# Mutating a nanobody against a bacterial peptidyl-prolyl cis-trans isomerase

The target is a bacterial peptidyl-prolyl cis-trans isomerase: MAEGLGIEDVKEGTGEEARAGHQVTVHYVGTLTNGNKFDASRDRGPQGFSFKLGAGQVIKGWDEGVAGMRVGGVRKLTIPPELGYGARGFPPVIPPGSTLLFEVELLAVK

The starting nanobody, numbered sequentially along its chain, is: QVQLVESGGGLVQAGDSLRLACAASGITLGSYDIGWFRQAPGKEREYIARIAYIDGSTYYADSVKGRYTISRDNAKNTAYLQMNSLKPEDTANYYCAAPTLILSGNALEGYDYWGQGTQVTVSS

This is the structural model for those sequences.
């Protein structure tokens, strides 16, 4: 587990475990510590967001924090800036030095 | 099938204004952050503007801040870049792009969908 990454399993999944190299599909909501939502997969429809776990296609906090989830599970991630967007941020919605809060639901592993 | 098509480029004189459009099909633009990039001959592609889907807030690179305005019209599924007080150094091929998501580990290269570009040439 990377230093400073917060992981809280809200619901344990019963299905296949997500591991590095898998193609995974999730739903998520991202918020800042002040409660402002900056992104949500359901804003684009019910299909979810798919990526290759452990491949650097997503921020480091996700590659580390989604690993080990099982299908059907829900996990909260607290991602410090060094595992997210760092001192640069991602303007206009993610300021420099932001801690990111995610709730992630694992829908599928391939 | 996702397609982004830029239009509105052309030849103008320094001090003029232009409005570029980015028409989308296959996606709903209002659900994605939209970015504008430009590439001058022999130079790397430069990120110049973004509008966030979540709240409509905007970002501008320092090179264009105060002169360019990004917007969108969700009813027409089209994004716009209003370019005022144009300078010869603004000469470039201009691209719109929709990012993969804010989650990308490389924010500038996290855009999945790109248009083919529209040329803007500003003469002195």
């Amino acid at each position: 587990m990377a230093e400073g990454l917060g992981i809280e399993d809200v619901k344990e999944g019963t299905g296949e475990e997500a591991r590095a190299g898998h193609q995974v599909t999730v739903h998520y909501v991202g918020t800042l510590t002040n409660g402002n939502k900056f992104d949500a997969s359901r804003d684009r429809g019910p299909q979810g967001f798919s990526f290759k776990l452990g491949a650097g296609q997503v921020i480091k906090g996700w590659d580390e924090g989604v690993a080990g989830m099982r299908v059907g599970g829900v996990r909260k991630l607290t991602i410090p800036p060094e595992l997210g967007y760092g001192a640069r941020g991602f303007p206009p919605v993610i300021p420099p030095g932001s801690t990111l809060l995610f709730e992630v639901e694992l829908l599928a592993v391939k | 099938q996702v397609q982004l098509v830029e239009s509105g480029g052309g030849l103008v004189q320094a001090g003029d204004s232009l409005r570029l459009a980015c028409a989308a099909s296959g996606i709903t633009l209002g659900s994605y952050d939209i970015g504008w990039f430009r590439q001058a001959p022999g130079k790397e592609r430069e990120y110049i503007a973004r509008i966030a889907y979540i709240d409509g807030s905007t970002y501008y690179a320092d090179s264009v801040k105060g002169r360019y305005t990004i917007s969108r019209d969700n009813a027409k599924n089209t994004a716009y870049l209003q370019m005022n007080s144009l300078k010869p150094e603004d000469t470039a091929n201009y691209y719109c792009a929709a990012p993969t998501l804010i989650l990308s580990g490389n924010a500038l290269e996290g855009y999945d969908y790109w248009g083919q570009g529209t040329q803007v040439t500003v003469s002195s």

Every structure here is predicted, and every verdict on binding is computed from those structures rather than measured.

## Candidate 1

The nanobody receives Y32->I, Y53->F and I102->T. Y32 rests on target R44, Y53 hydrogen-bonds to target D39, D43 and the A40 backbone, and I102 lies against target F38, D39, F90 and I94.

The variant is predicted to perform far worse than the starting design, which remains the working design. No reliable complex emerges. Losing the Y53 hydroxyl and making position 102 polar are both plausible causes.

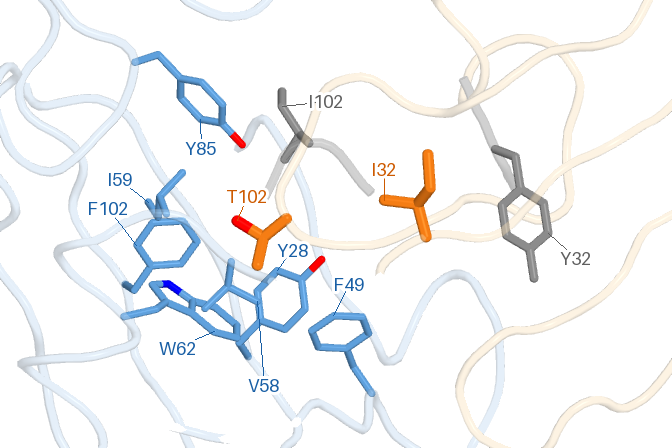
Nanobody I102->T and Y32->I are shown with target residues including Y28, W62 and Y85, with old side chains gray, new ones orange and the target's residues blue. These views use one predicted model apiece and draw its polar contacts as dashes; the text follows the consensus of the predictions, so the two can differ.

## Candidate 2

D33->E and T58->F alter residues that only graze target F90 and P92, respectively. Y53->W replaces the CDR2 tyrosine bonded to target D39 and D43.

Against the working design, this set is expected to lose heavily on binding. Its placement is uncertain, but the bulkier tryptophan may be unable to reproduce tyrosine's hydrogen bonds.

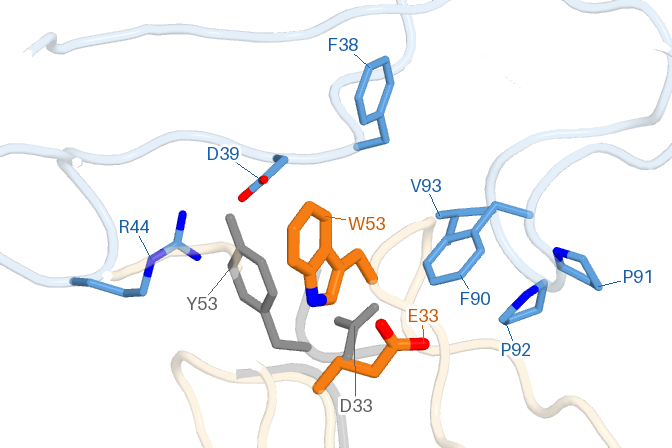
Y53->W and D33->E are overlaid on the working design's pose, with target D39, R44 and F90.

## Candidate 3

The mutations are I54->T, T58->W and I102->V. I54 leans on target K37 and F38, T58 brushes target P92, and I102 covers the target patch around F38 and F90.

Predicted affinity falls sharply relative to the working design, and no binding mode is dependable. Shrinking both isoleucines may sacrifice hydrophobic contact, although the large tryptophan could also be responsible.

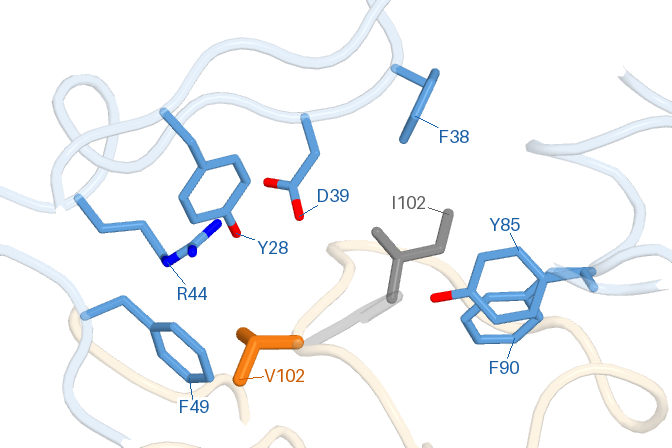
I102->V appears with target F38, D39, Y85 and F90.

## Candidate 4

This candidate combines S31->D, I102->F and L103->P. S31 hydrogen-bonds with target D43 and R44, and I102 meets target F38 and F90. L103 occupies the target's aromatic pocket of Y28, F49, W62 and F102, with its backbone bonded to target I59 and Y85.

The variant is predicted to bind much less strongly than the working design, and it cannot be placed with confidence. Proline restricts the backbone and lacks an amide hydrogen, so it could distort CDR3, but its effect is not isolated.

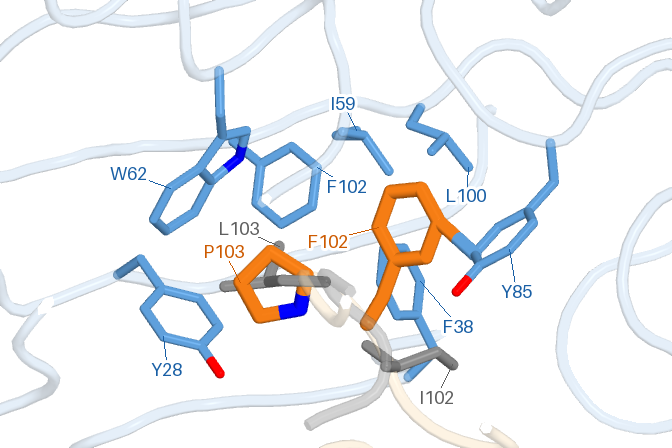
L103->P and I102->F are drawn with target Y28, I59, W62 and Y85.

## Candidate 5

G105->R adds a long, positive side chain to CDR3, where glycine makes only glancing contact with target I59.

Against the target, the variant is predicted to perform better than the working design. R105 lies along target G56 and I59, hydrogen-bonds to the target's V58 backbone and forms a salt bridge with target D63. These gains seem to outweigh nanobody L103 losing contact with target Y28 and W62. G105->R is carried forward in the new working design.

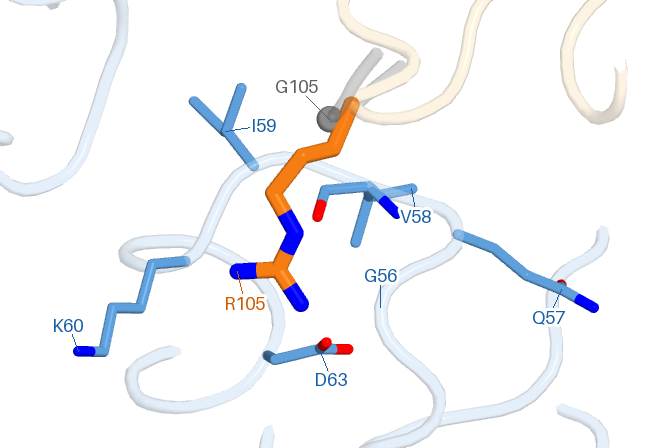
G105->R is shown with target G56, V58, I59 and D63.

## Candidate 6

Next come I54->R, T100->D and L103->E. I54 contacts target K37 and F38, T100 skims target Y28, R44 and F49, and L103 bonds through its backbone to target Y85.

Against the working design, the trio is expected to lose by a wide margin. Without a trustworthy complex, the reasons are tentative: arginine may repel target K37, and carboxylates are costly to bury near an aromatic pocket.

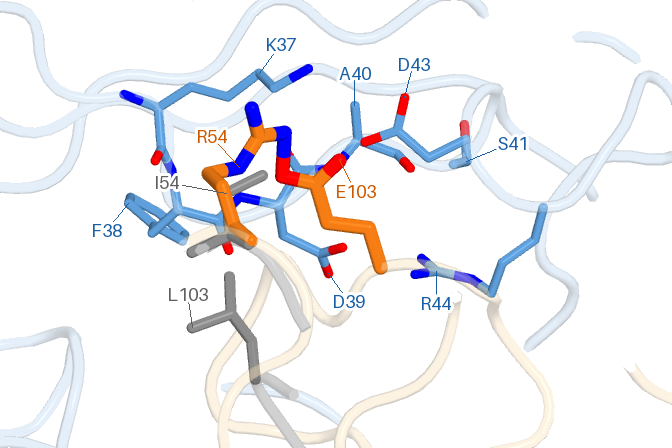
I54->R and L103->E are superimposed on the working design's pose, with target K37, F38 and D39.

## Candidate 7

Y53->R and I54->M change neighbours in CDR2, the first bonded to target D39 and D43, the second resting on target K37 and F38. L101->S changes a residue that now only brushes target D39.

Expected affinity is far below that of the working design, and the binding geometry is unresolved. Arginine complements the aspartates in charge, but may lack the shape that tyrosine supplies. The other mutations could contribute too.

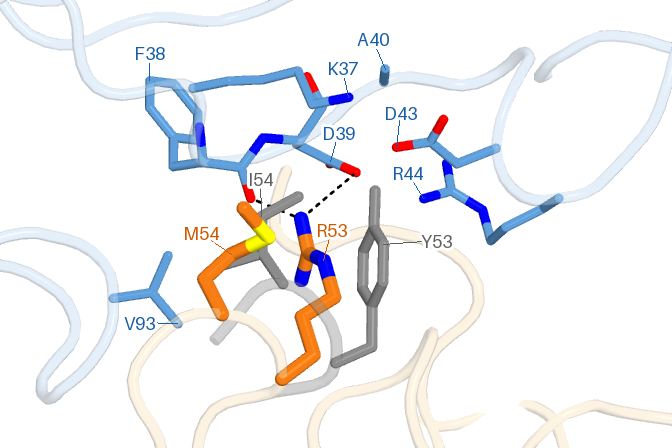
Y53->R and I54->M appear with target K37, F38, D39 and D43.

## Candidate 8

S31->D is now tested alone. In CDR1, S31 hydrogen-bonds to the backbone of target D43, rests against target R44 and bonds to that arginine through its own backbone.

The variant is predicted to bind far less strongly than the working design, and no convincing complex forms. Despite the nearby target R44, aspartate likely suits this site poorly, since it cannot donate serine's hydrogen bond and brings negative charge toward target D43. This mutation might suffice to explain candidate 4.

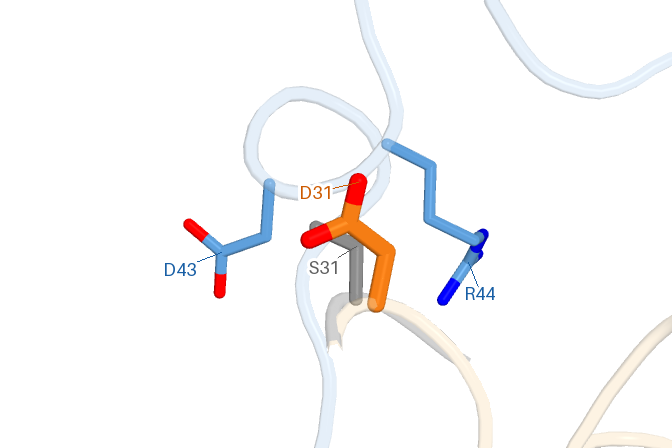
S31->D is drawn with target D43 and R44.

## Candidate 9

The mutations are I54->M, S104->Y and R105->M. I54 touches target K37 and F38, S104 lightly meets target Q57, V58 and Y85, and R105 pairs with target D63.

The variant is predicted to perform worse than the working design. M54 contacts target K37 and D39, Y104 reaches target F49, and M105 makes a backbone hydrogen bond with target Q57. The missing salt bridge is a reasonable suspect given candidate 5, though the effects cannot be separated.

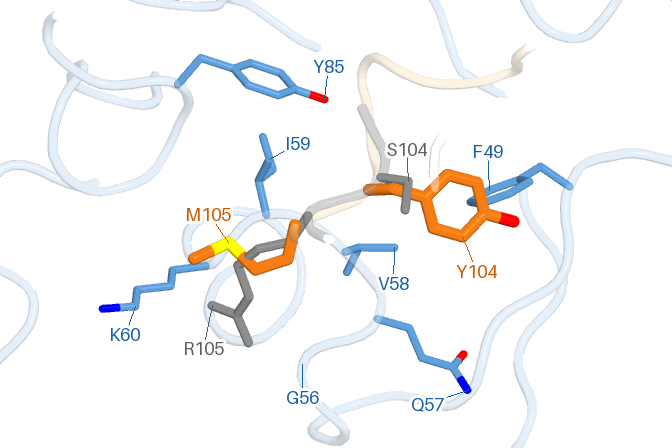
R105->M and S104->Y are shown with target F49, Q57 and V58.

## Candidate 10

Y53->R comes with I54->L and L103->I. Y53 bonds to target D39 and D43, I54 sits against target K37 and F38, and the L103 backbone bonds to target Y85.

Against the working design, this combination loses badly on predicted binding, with no credible placement. Removing Y53 may be the main cost, but exchanging leucine and isoleucine moves a branch point and can also disturb a close fit.

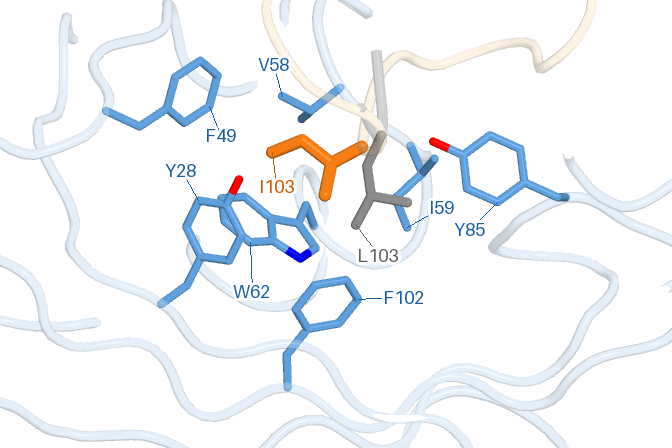
L103->I appears with target Y28, F49, W62 and Y85.

## Candidate 11

P99->Y replaces a CDR3 proline that has no consistent contact with the target.

Computed affinity stays about the same. Y99 settles against target F90, nanobody R50 gains a hydrogen bond to the target's P91 backbone, and nanobody T100 meets target R44. The contacts do not explain the tie, and the mutation is not adopted at this step.

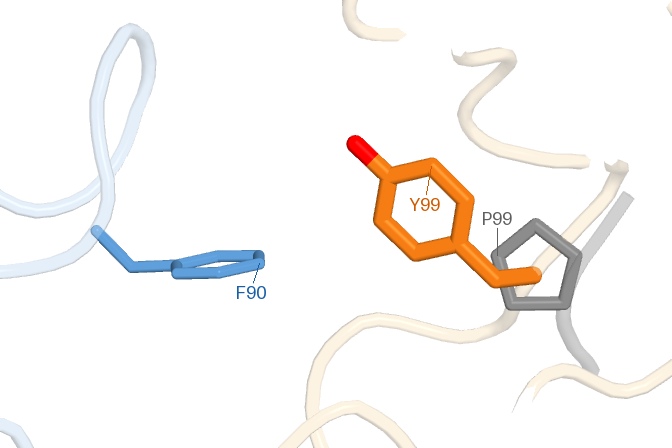
P99->Y is drawn with target F90.

## Candidate 12

S57->E lengthens and charges a CDR2 residue that lies against target P92.

The variant is expected to bind less strongly than the working design. E57 still touches target P92, so the contacts offer no clear reason. Glutamate may pay for shedding water without finding a positive partner.

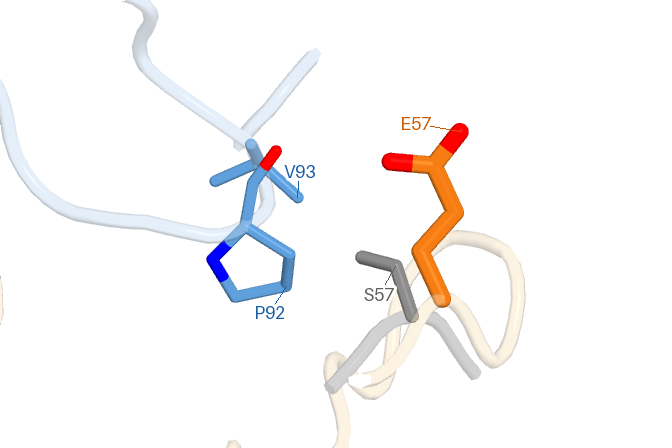
S57->E is shown with target P92 and V93.

## Candidate 13

R50->Y, A52->Y and T58->S all lie in CDR2. R50 presses on target F90 and P92, A52 sits against target P92, and T58 grazes the same proline.

The variant is predicted to perform far worse than the working design, and its position on the target is unclear. The added aromatic rings may crowd this target loop, especially where a small alanine sat.

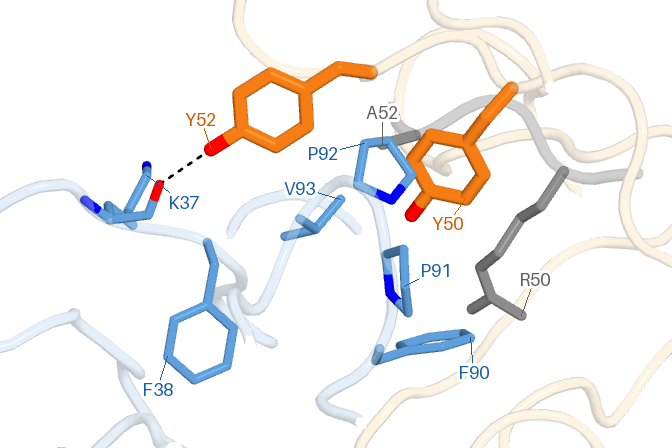
R50->Y and A52->Y appear with target F90, P91 and P92.

## Candidate 14

Y53->D is the only mutation. The tyrosine lies against target D39 and D43, hydrogen-bonding to both and to the target's A40 backbone.

Against the working design, Y53->D suffers a large loss in modelled binding, and no reliable complex results. Aspartate removes the ring and the hydroxyl donor, and presumably repels the target's aspartates as well.

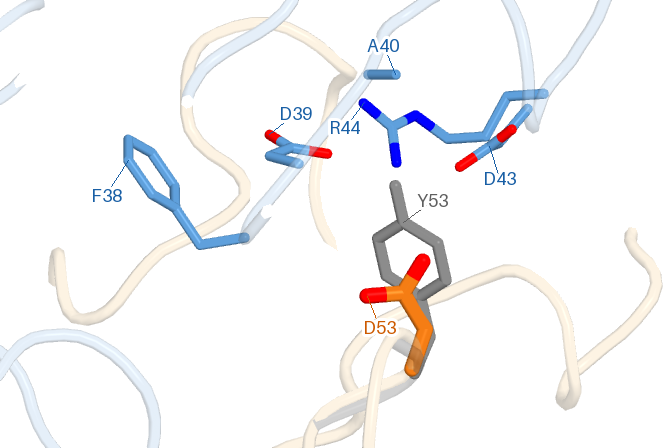
Y53->D is laid over the working design's pose, with target D39, A40 and D43.

## Candidate 15

This candidate joins Y53->S, S57->D and L101->M. Y53 engages target D39 and D43, S57 touches target P92, and L101 skims target D39.

Predicted affinity drops far below that of the working design, leaving the geometry uncertain. Serine keeps a hydroxyl but is probably too short to reach tyrosine's partners. An acid at position 57 may add a penalty, as candidate 12 suggests.

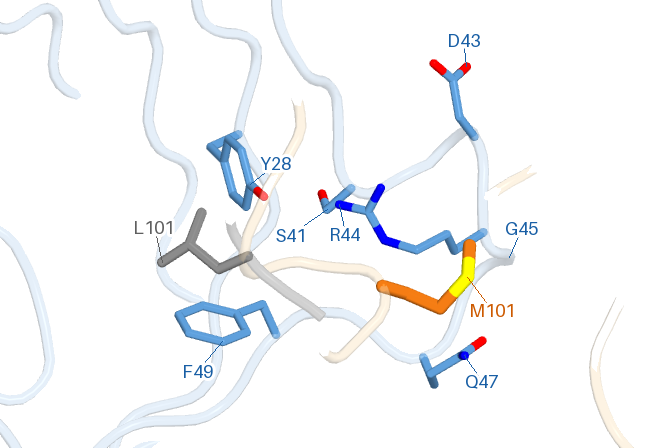
L101->M is overlaid on the working design's pose, with target Y28, R44 and F49.

## Candidate 16

D33->N in CDR1 accompanies P99->Y and D112->Q in CDR3. None of the original residues touches the target consistently.

The variant is predicted to bind more strongly than the working design, and all three mutations are kept. Y99 rests on target F90, while N33 and Q112 make no lasting target contact. Nanobody R50 bonds to the target's P91 backbone, T100 meets target R44, and the L101 backbone bonds to target D39. Nanobody S31 loses its bond to target D43.

Because P99->Y alone ties, one or both aspartate replacements seem to matter, perhaps together with the tyrosine. Removing negative charge may ease the approach to the target or reshape CDR3.

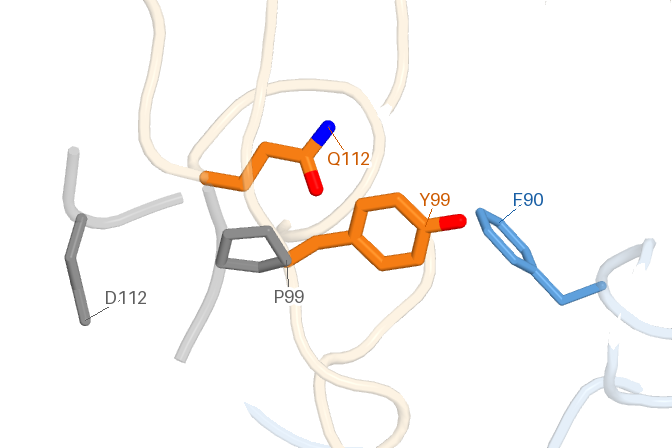
P99->Y and D112->Q are shown with target F90.

## The final design

The best design carries D33->N, P99->Y, G105->R and D112->Q: QVQLVESGGGLVQAGDSLRLACAASGITLGSYNIGWFRQAPGKEREYIARIAYIDGSTYYADSVKGRYTISRDNAKNTAYLQMNSLKPEDTANYYCAAYTLILSRNALEGYQYWGQGTQVTVSS

It is predicted to bind far better than the starting nanobody, and its interface is modelled with confidence. CDR3 sits differently than at the start. Nanobody I102 fills the aromatic pocket in place of L103, and L101 takes over the target's F38 and F90 patch. Nanobody R105 no longer pairs with target D63, and instead bonds to the backbones of target Y85 and G89, close to the like-charged target R88.

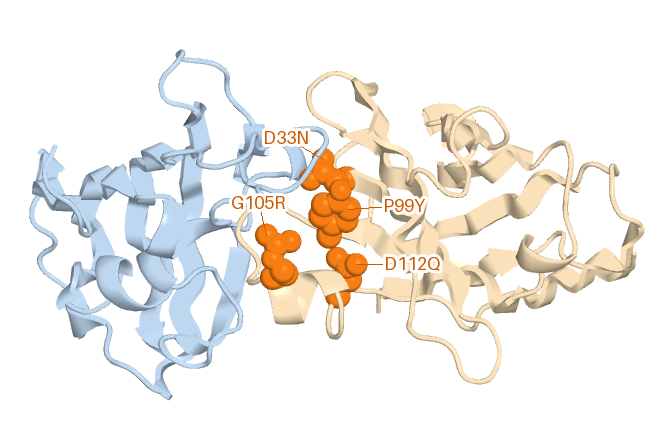
The final complex is shown with the target pale blue, the nanobody pale orange and the side chains that differ from the start as orange spheres.

## What this target wants from a binder

The predictions favor aliphatic side chains at nanobody positions 101 to 103, covering the target's aromatic pocket and neighbouring hydrophobic patch while the loop backbone bonds to target I59 and Y85. Arginine is favored at position 105, although its partners vary between models. Tyrosine at 99 comes with a gain only alongside neutral amides at 33 and 112.

Outside CDR3, the predictions favor tyrosine at 53, facing target D39 and D43. Every candidate replacing it fares far worse, though only aspartate is tested alone. Nanobody S31 and Y32 hold target R44, hydrophobic I54 covers target K37 and F38, and nanobody R50, S57 and Y59 surround target P92.

The predictions argue most directly against acidic side chains at nanobody positions 31, 53 and 57. More tentatively, because these mutations come in groups, they disfavor aromatic bulk at 50 and 52, and polar residues or proline at 101 to 103.